User: The target is a 2'-5' RNA ligase family protein from Lachnospiraceae: MYLISIYFDEATNKRIQRYINLVAEKTGNTFMTDGHVPPHITISAFETREEANVKKVLQERFSTLQKGELMWCSVGTFFPYVLYLTPVLNEYVHKLSREIYECLFEMGGIEISKFYRPFQWLPHTTIGKKLSQDEMRIAFEILQENFSVFQGTVTHIGLARPNPHRDLMCVELKDSESIL

The starting nanobody, numbered sequentially like the target, is: QVQLVESGGGLVQTGGSLRLSCAASGRTSDIYAMGWFRQAPGKEREFVSSINVIEGDTFYANSVKGRFTISRDNAKNTVYLQMNSLKAEDTAVYYCAALENMLSRTDEVEGYSYWGQGTQVTVSS

Advisor: All structures and binding outcomes here are computed rather than measured.

User: What happens when the nanobody takes D30W and R105L?

Advisor: It ranks far worse. D30 in CDR1 only grazes target K114 and F115, while R105 in CDR3 rests against target F79 and P80. The variant has no reliable pose, so the contacts cannot explain the drop.

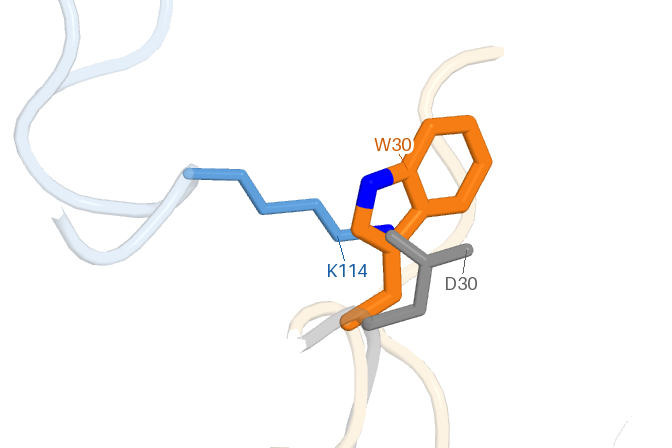
D30W is laid onto the earlier pose near K114, with the old side chain gray, the new one orange and target residues blue. Dashes in these pictures mark polar contacts in a single prediction; the discussion ignores those that don't recur across predictions.

User: What about I54L with R105Q?

Advisor: This step ranks worse. In CDR2, L54 keeps isoleucine's contact with target Y116 and adds F78, but Q105 holds only target F79, losing P80. Binder E55 trades target P162 for a backbone hydrogen bond to N163. Neither swap can be blamed alone.

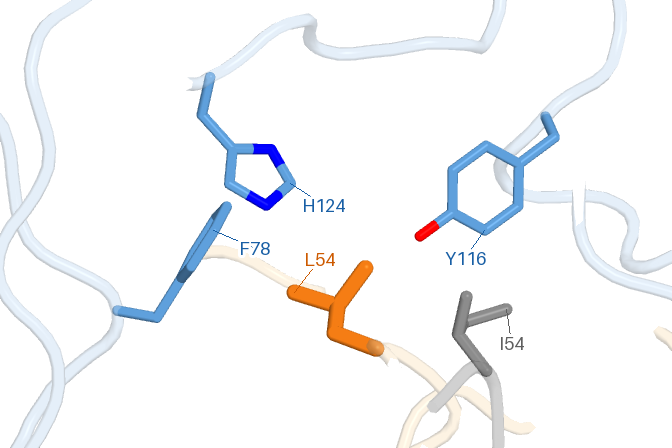
I54L is shown in the new pose with target F78, Y116 and H124.

User: And E55L with M102T?

Advisor: The prediction is strongly deleterious, with no dependable pose. E55 forms a salt bridge with target K129, which leucine cannot make. M102 in CDR3 lies against target F78, F115 and L122, greasy partners that probably suit short, polar threonine poorly.

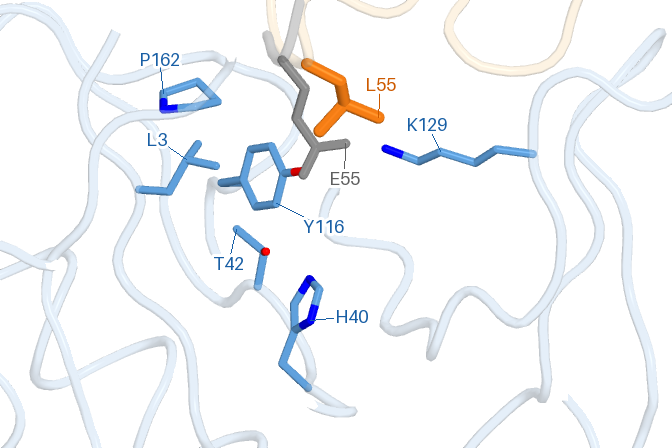
E55L is laid onto the earlier pose near target L3, K129 and P162.

User: How do S50E and R105K fare?

Advisor: They rank far worse, and the placement becomes uncertain. S50 in CDR2 has no consistent target contact, so glutamate might disturb the nanobody itself. Lysine keeps the charge of R105 but lacks its flat tip, which may matter beside target F79 and P80.

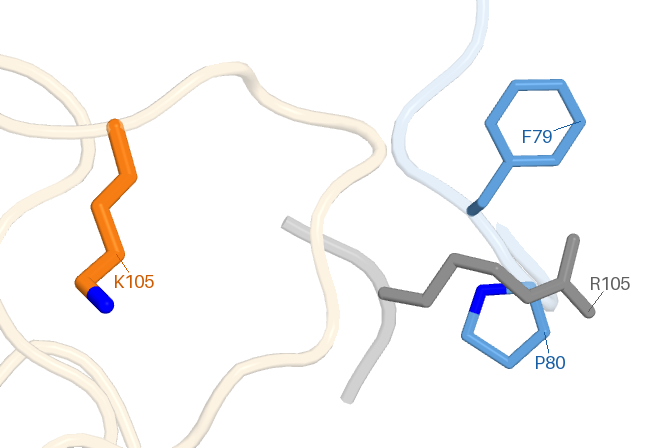
R105K is laid onto the earlier pose beside target F79 and P80.

User: What do G56E and S104G do?

Advisor: They are predicted to be neutral, so the start remains the running best. G56 hydrogen-bonds to target N163 through its backbone; E56 both bonds to and leans on it. Binder position 104 skims target F79 either way. Binder T58 gains a backbone hydrogen bond to target K130, while E55 loses target L3 and P162, perhaps evening things out.

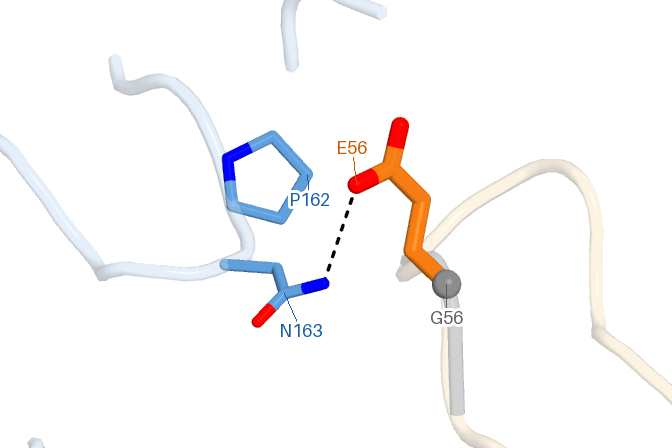
G56E is shown with target P162 and N163.

User: What about S29T with F59Y?

Advisor: This step ranks better and becomes the running best. S29 in CDR1 only brushes target K114, whereas T29 nestles against target E111 and I112 and forms a backbone-to-backbone hydrogen bond with K114. Its extra methyl may help seat the loop. In CDR2, Y59 keeps target Y81 and exchanges P80 for K130. Binder T58 also bonds to K130, though E55 loses target L3 and P162.

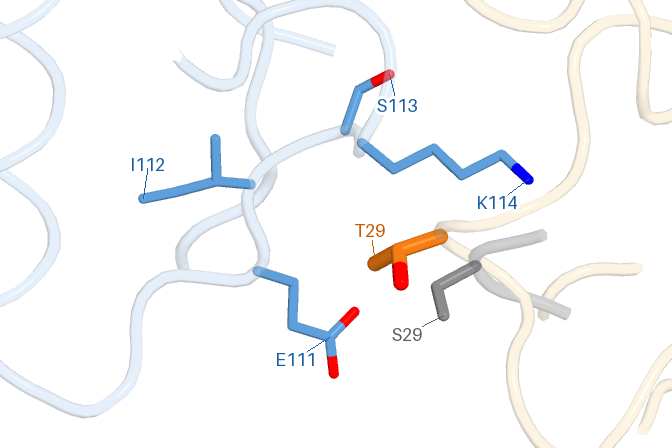
S29T is shown beside target E111, I112, S113 and K114.

User: On that background, what about E55D and E100V?

Advisor: The pair is predicted to be beneficial and is carried forward. The shorter D55 preserves the salt bridge to target K129. In CDR3, E100 hardly reaches target K114 and F115, but V100 makes a backbone hydrogen bond to K114, so valine may help by positioning the main chain. Binder T29 adds a hydrogen bond to target R117, and binder D57 meets target K130.

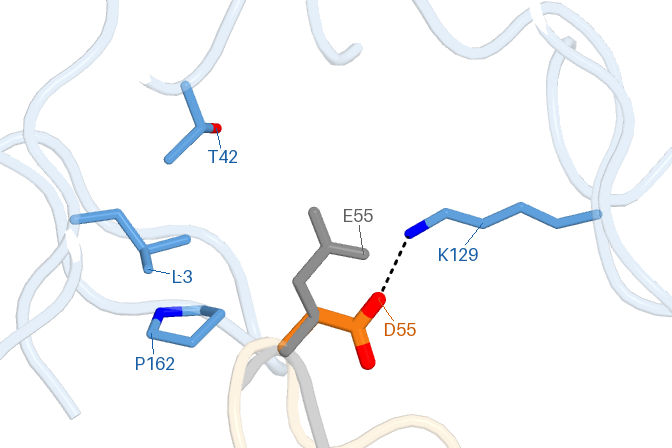
E55D is shown with target L3, T42, K129 and P162.

User: And Y32F with Y59I?

Advisor: Predicted binding is weaker. In CDR1, F32 lies against target F115 just as tyrosine does. I59 keeps target Y81 but loses K130, suggesting that an aromatic ring spans those two better, although the missing hydroxyl at binder position 32 could also matter.

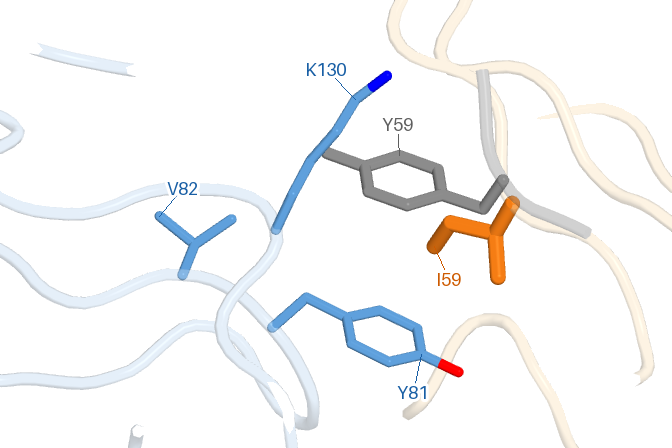
Y59I is shown with target Y81, V82 and K130.

User: How about M102I and T106A?

Advisor: They rank far worse. I102 still touches target F78 and F115, and binder position 106 stays at the fringe of target F79 and P80. The contacts do not explain so large a fall; perhaps branched isoleucine fits less well than flexible methionine.

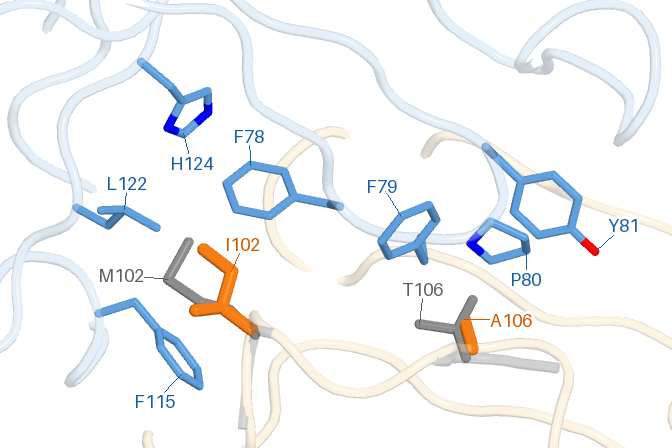
M102I and T106A are shown near target F78, F79, P80 and F115.

User: What happens with T29S and Y59N?

Advisor: The variant ranks worse. S29 gives up threonine's contacts with target E111, I112 and R117 and merely grazes K114. N59 retains target Y81 without K130, and binder D57 loses its salt bridge to target K129. Both smaller side chains may contribute.

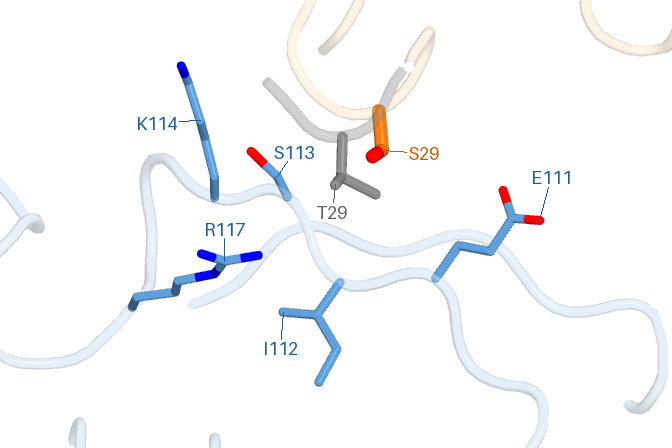
T29S is shown with target E111, I112, K114 and R117.

User: What about Y32E and L103H?

Advisor: This step is predicted to be highly deleterious and yields no trustworthy pose. Y32 rests on target F115, and L103 in CDR3 on target F78. Charged or polar replacements probably make poor partners for those nonpolar rings.

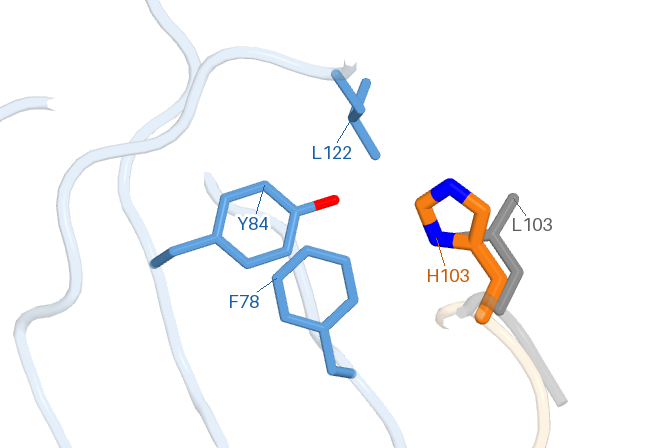
L103H is laid onto the earlier pose near target F78, Y84 and L122.

User: And G56E with S104A?

Advisor: This variant is predicted to bind more tightly, making it the running best. E56 keeps glycine's backbone hydrogen bond to target N163, lies against P162 and hydrogen-bonds to the backbone of target M1. A104, like serine, only skims target F79. The glutamate's reach plausibly helps, but G56E was neutral alongside S104G, so its partner swap or the changed background may matter.

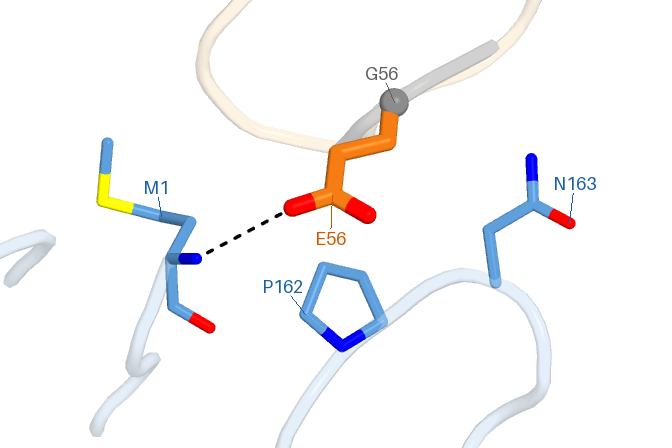
G56E is shown with target M1, P162 and N163.

User: What do T29S and Y59F do together?

Advisor: They rank far worse. S29 keeps the backbone bond with target K114 but lets go of E111 and I112, and binder E56 loses its bond to target M1. F59 touches target Y81 and K130 as tyrosine does. The visible losses point toward threonine's methyl, though tyrosine's hydroxyl may count too.

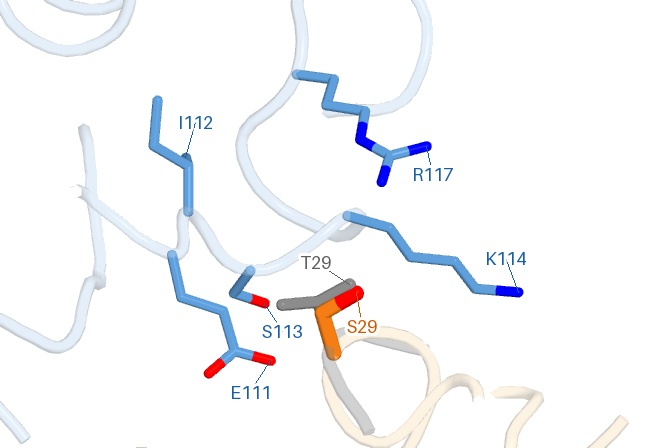
T29S is shown beside target E111, I112, S113 and K114.

User: How about V100Y with M102W?

Advisor: Much weaker binding is predicted. Y100 loses valine's backbone bond to target K114 and only brushes F115. W102 keeps target F115 and L122 but loses F78. Binder T29 also detaches from target E111, I112 and K114, suggesting that the added bulk displaces CDR1.

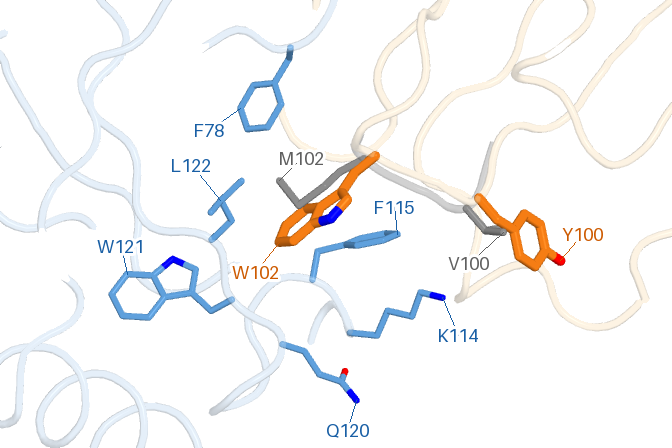
V100Y and M102W are shown near target F78, K114, F115 and L122.

User: And Y59S with V100A?

Advisor: That ranks worse. S59 touches target Y81 but no longer K130, and A100 loses the backbone bond to target K114. Binder E56 and D57 release target M1 and K130, respectively. Since glutamate, tyrosine and alanine all miss the K114 bond, valine's compact, branched shape may be what supports it.

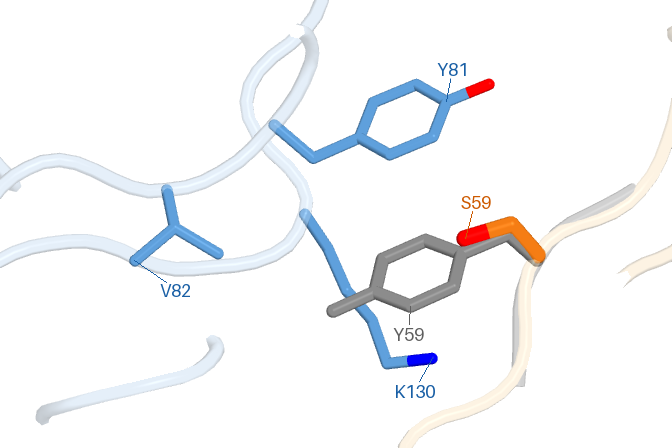
Y59S is shown with target Y81, V82 and K130.

User: What about I31T and D55M?

Advisor: The predicted effect is strongly deleterious. Binder position 31 barely meets target F115 either way. M55 reaches target L3 and T42 but sacrifices the K129 salt bridge, which nonpolar contact probably cannot replace. Nearby contacts shift too: binder T29 loses target I112, and binder I54 trades target A45 for F115.

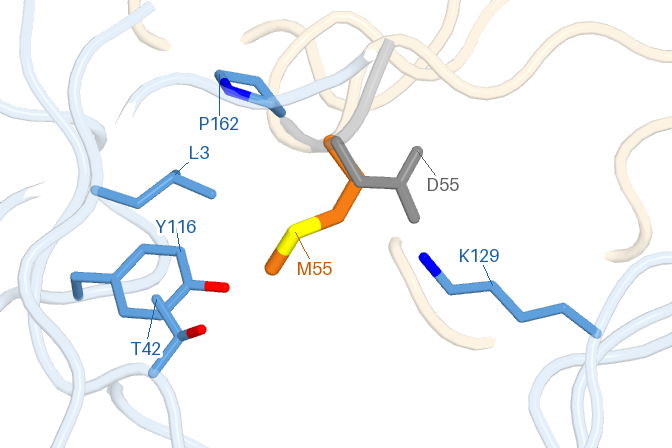
D55M is shown with target L3, T42 and K129.

User: How do D57T and R105E fare?

Advisor: They rank far worse, with no well-defined pose. D57 lies against target F31 and K130 and forms a salt bridge with K129, which threonine cannot do. R105E also reverses a charge beside target F79, so either swap could be responsible.

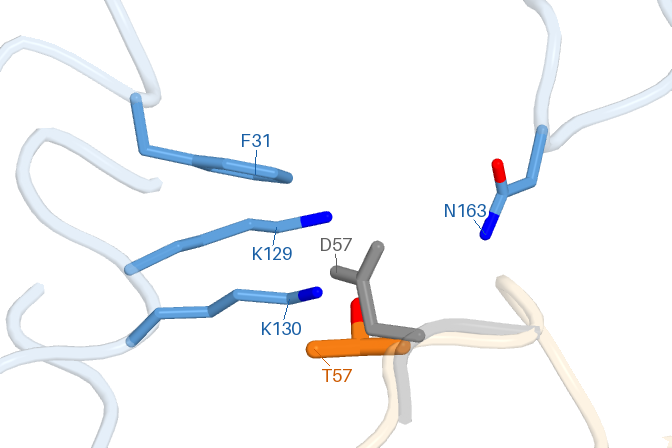
D57T is laid onto the earlier pose near target F31, K129 and K130.

User: And D55S with D57S?

Advisor: Binding is predicted to be far weaker, and no convincing pose emerges. Both aspartates pair with target K129, and uncharged serines cannot. This suggests that negative charge here anchors CDR2, without showing which aspartate matters more.

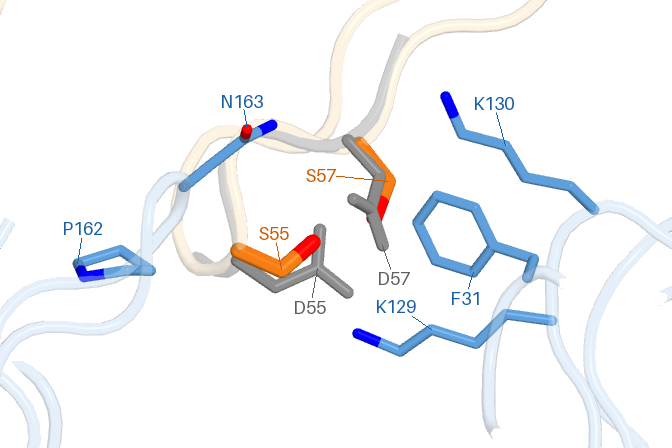
D55S and D57S are laid onto the earlier pose near target F31, K129 and K130.

User: Which design is best overall?

Advisor: The one carrying S29T, E55D, G56E, F59Y, E100V and S104A ranks far better than the start and has a confidently predicted interface.

Its sequence is: QVQLVESGGGLVQTGGSLRLSCAASGRTTDIYAMGWFRQAPGKEREFVSSINVIDEDTYYANSVKGRFTISRDNAKNTVYLQMNSLKAEDTAVYYCAALVNMLARTDEVEGYSYWGQGTQVTVSS

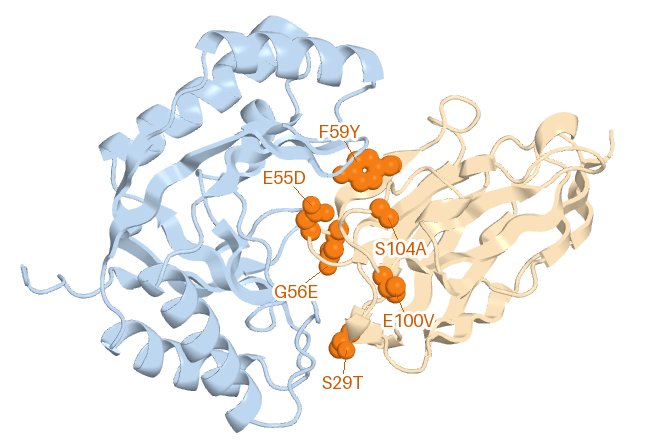
The final complex shows the target in pale blue and the binder in pale orange, with changed side chains as orange spheres.

User: What does this target want from a binder?

Advisor: The predictions favor an acidic CDR2, with D55 and D57 facing target K129 and E56 reaching target M1, P162 and N163. They favor a ring at binder position 59, preferably tyrosine, spanning target Y81 and K130. Target F78, F115 and L122 appear to want hydrophobic partners, supplied by binder Y32, M102 and L103. Compact, branched T29 and V100 accompany backbone bonds to target K114. Binder I54 against target Y116 and R105 against target F79 are best retained.

The predictions disfavor removing the acids at binder positions 55 and 57, shrinking 29 or 59, adding bulk at 100 and 102, and putting polar side chains against the hydrophobic patch. Because swaps come in pairs, each single-position preference remains an inference.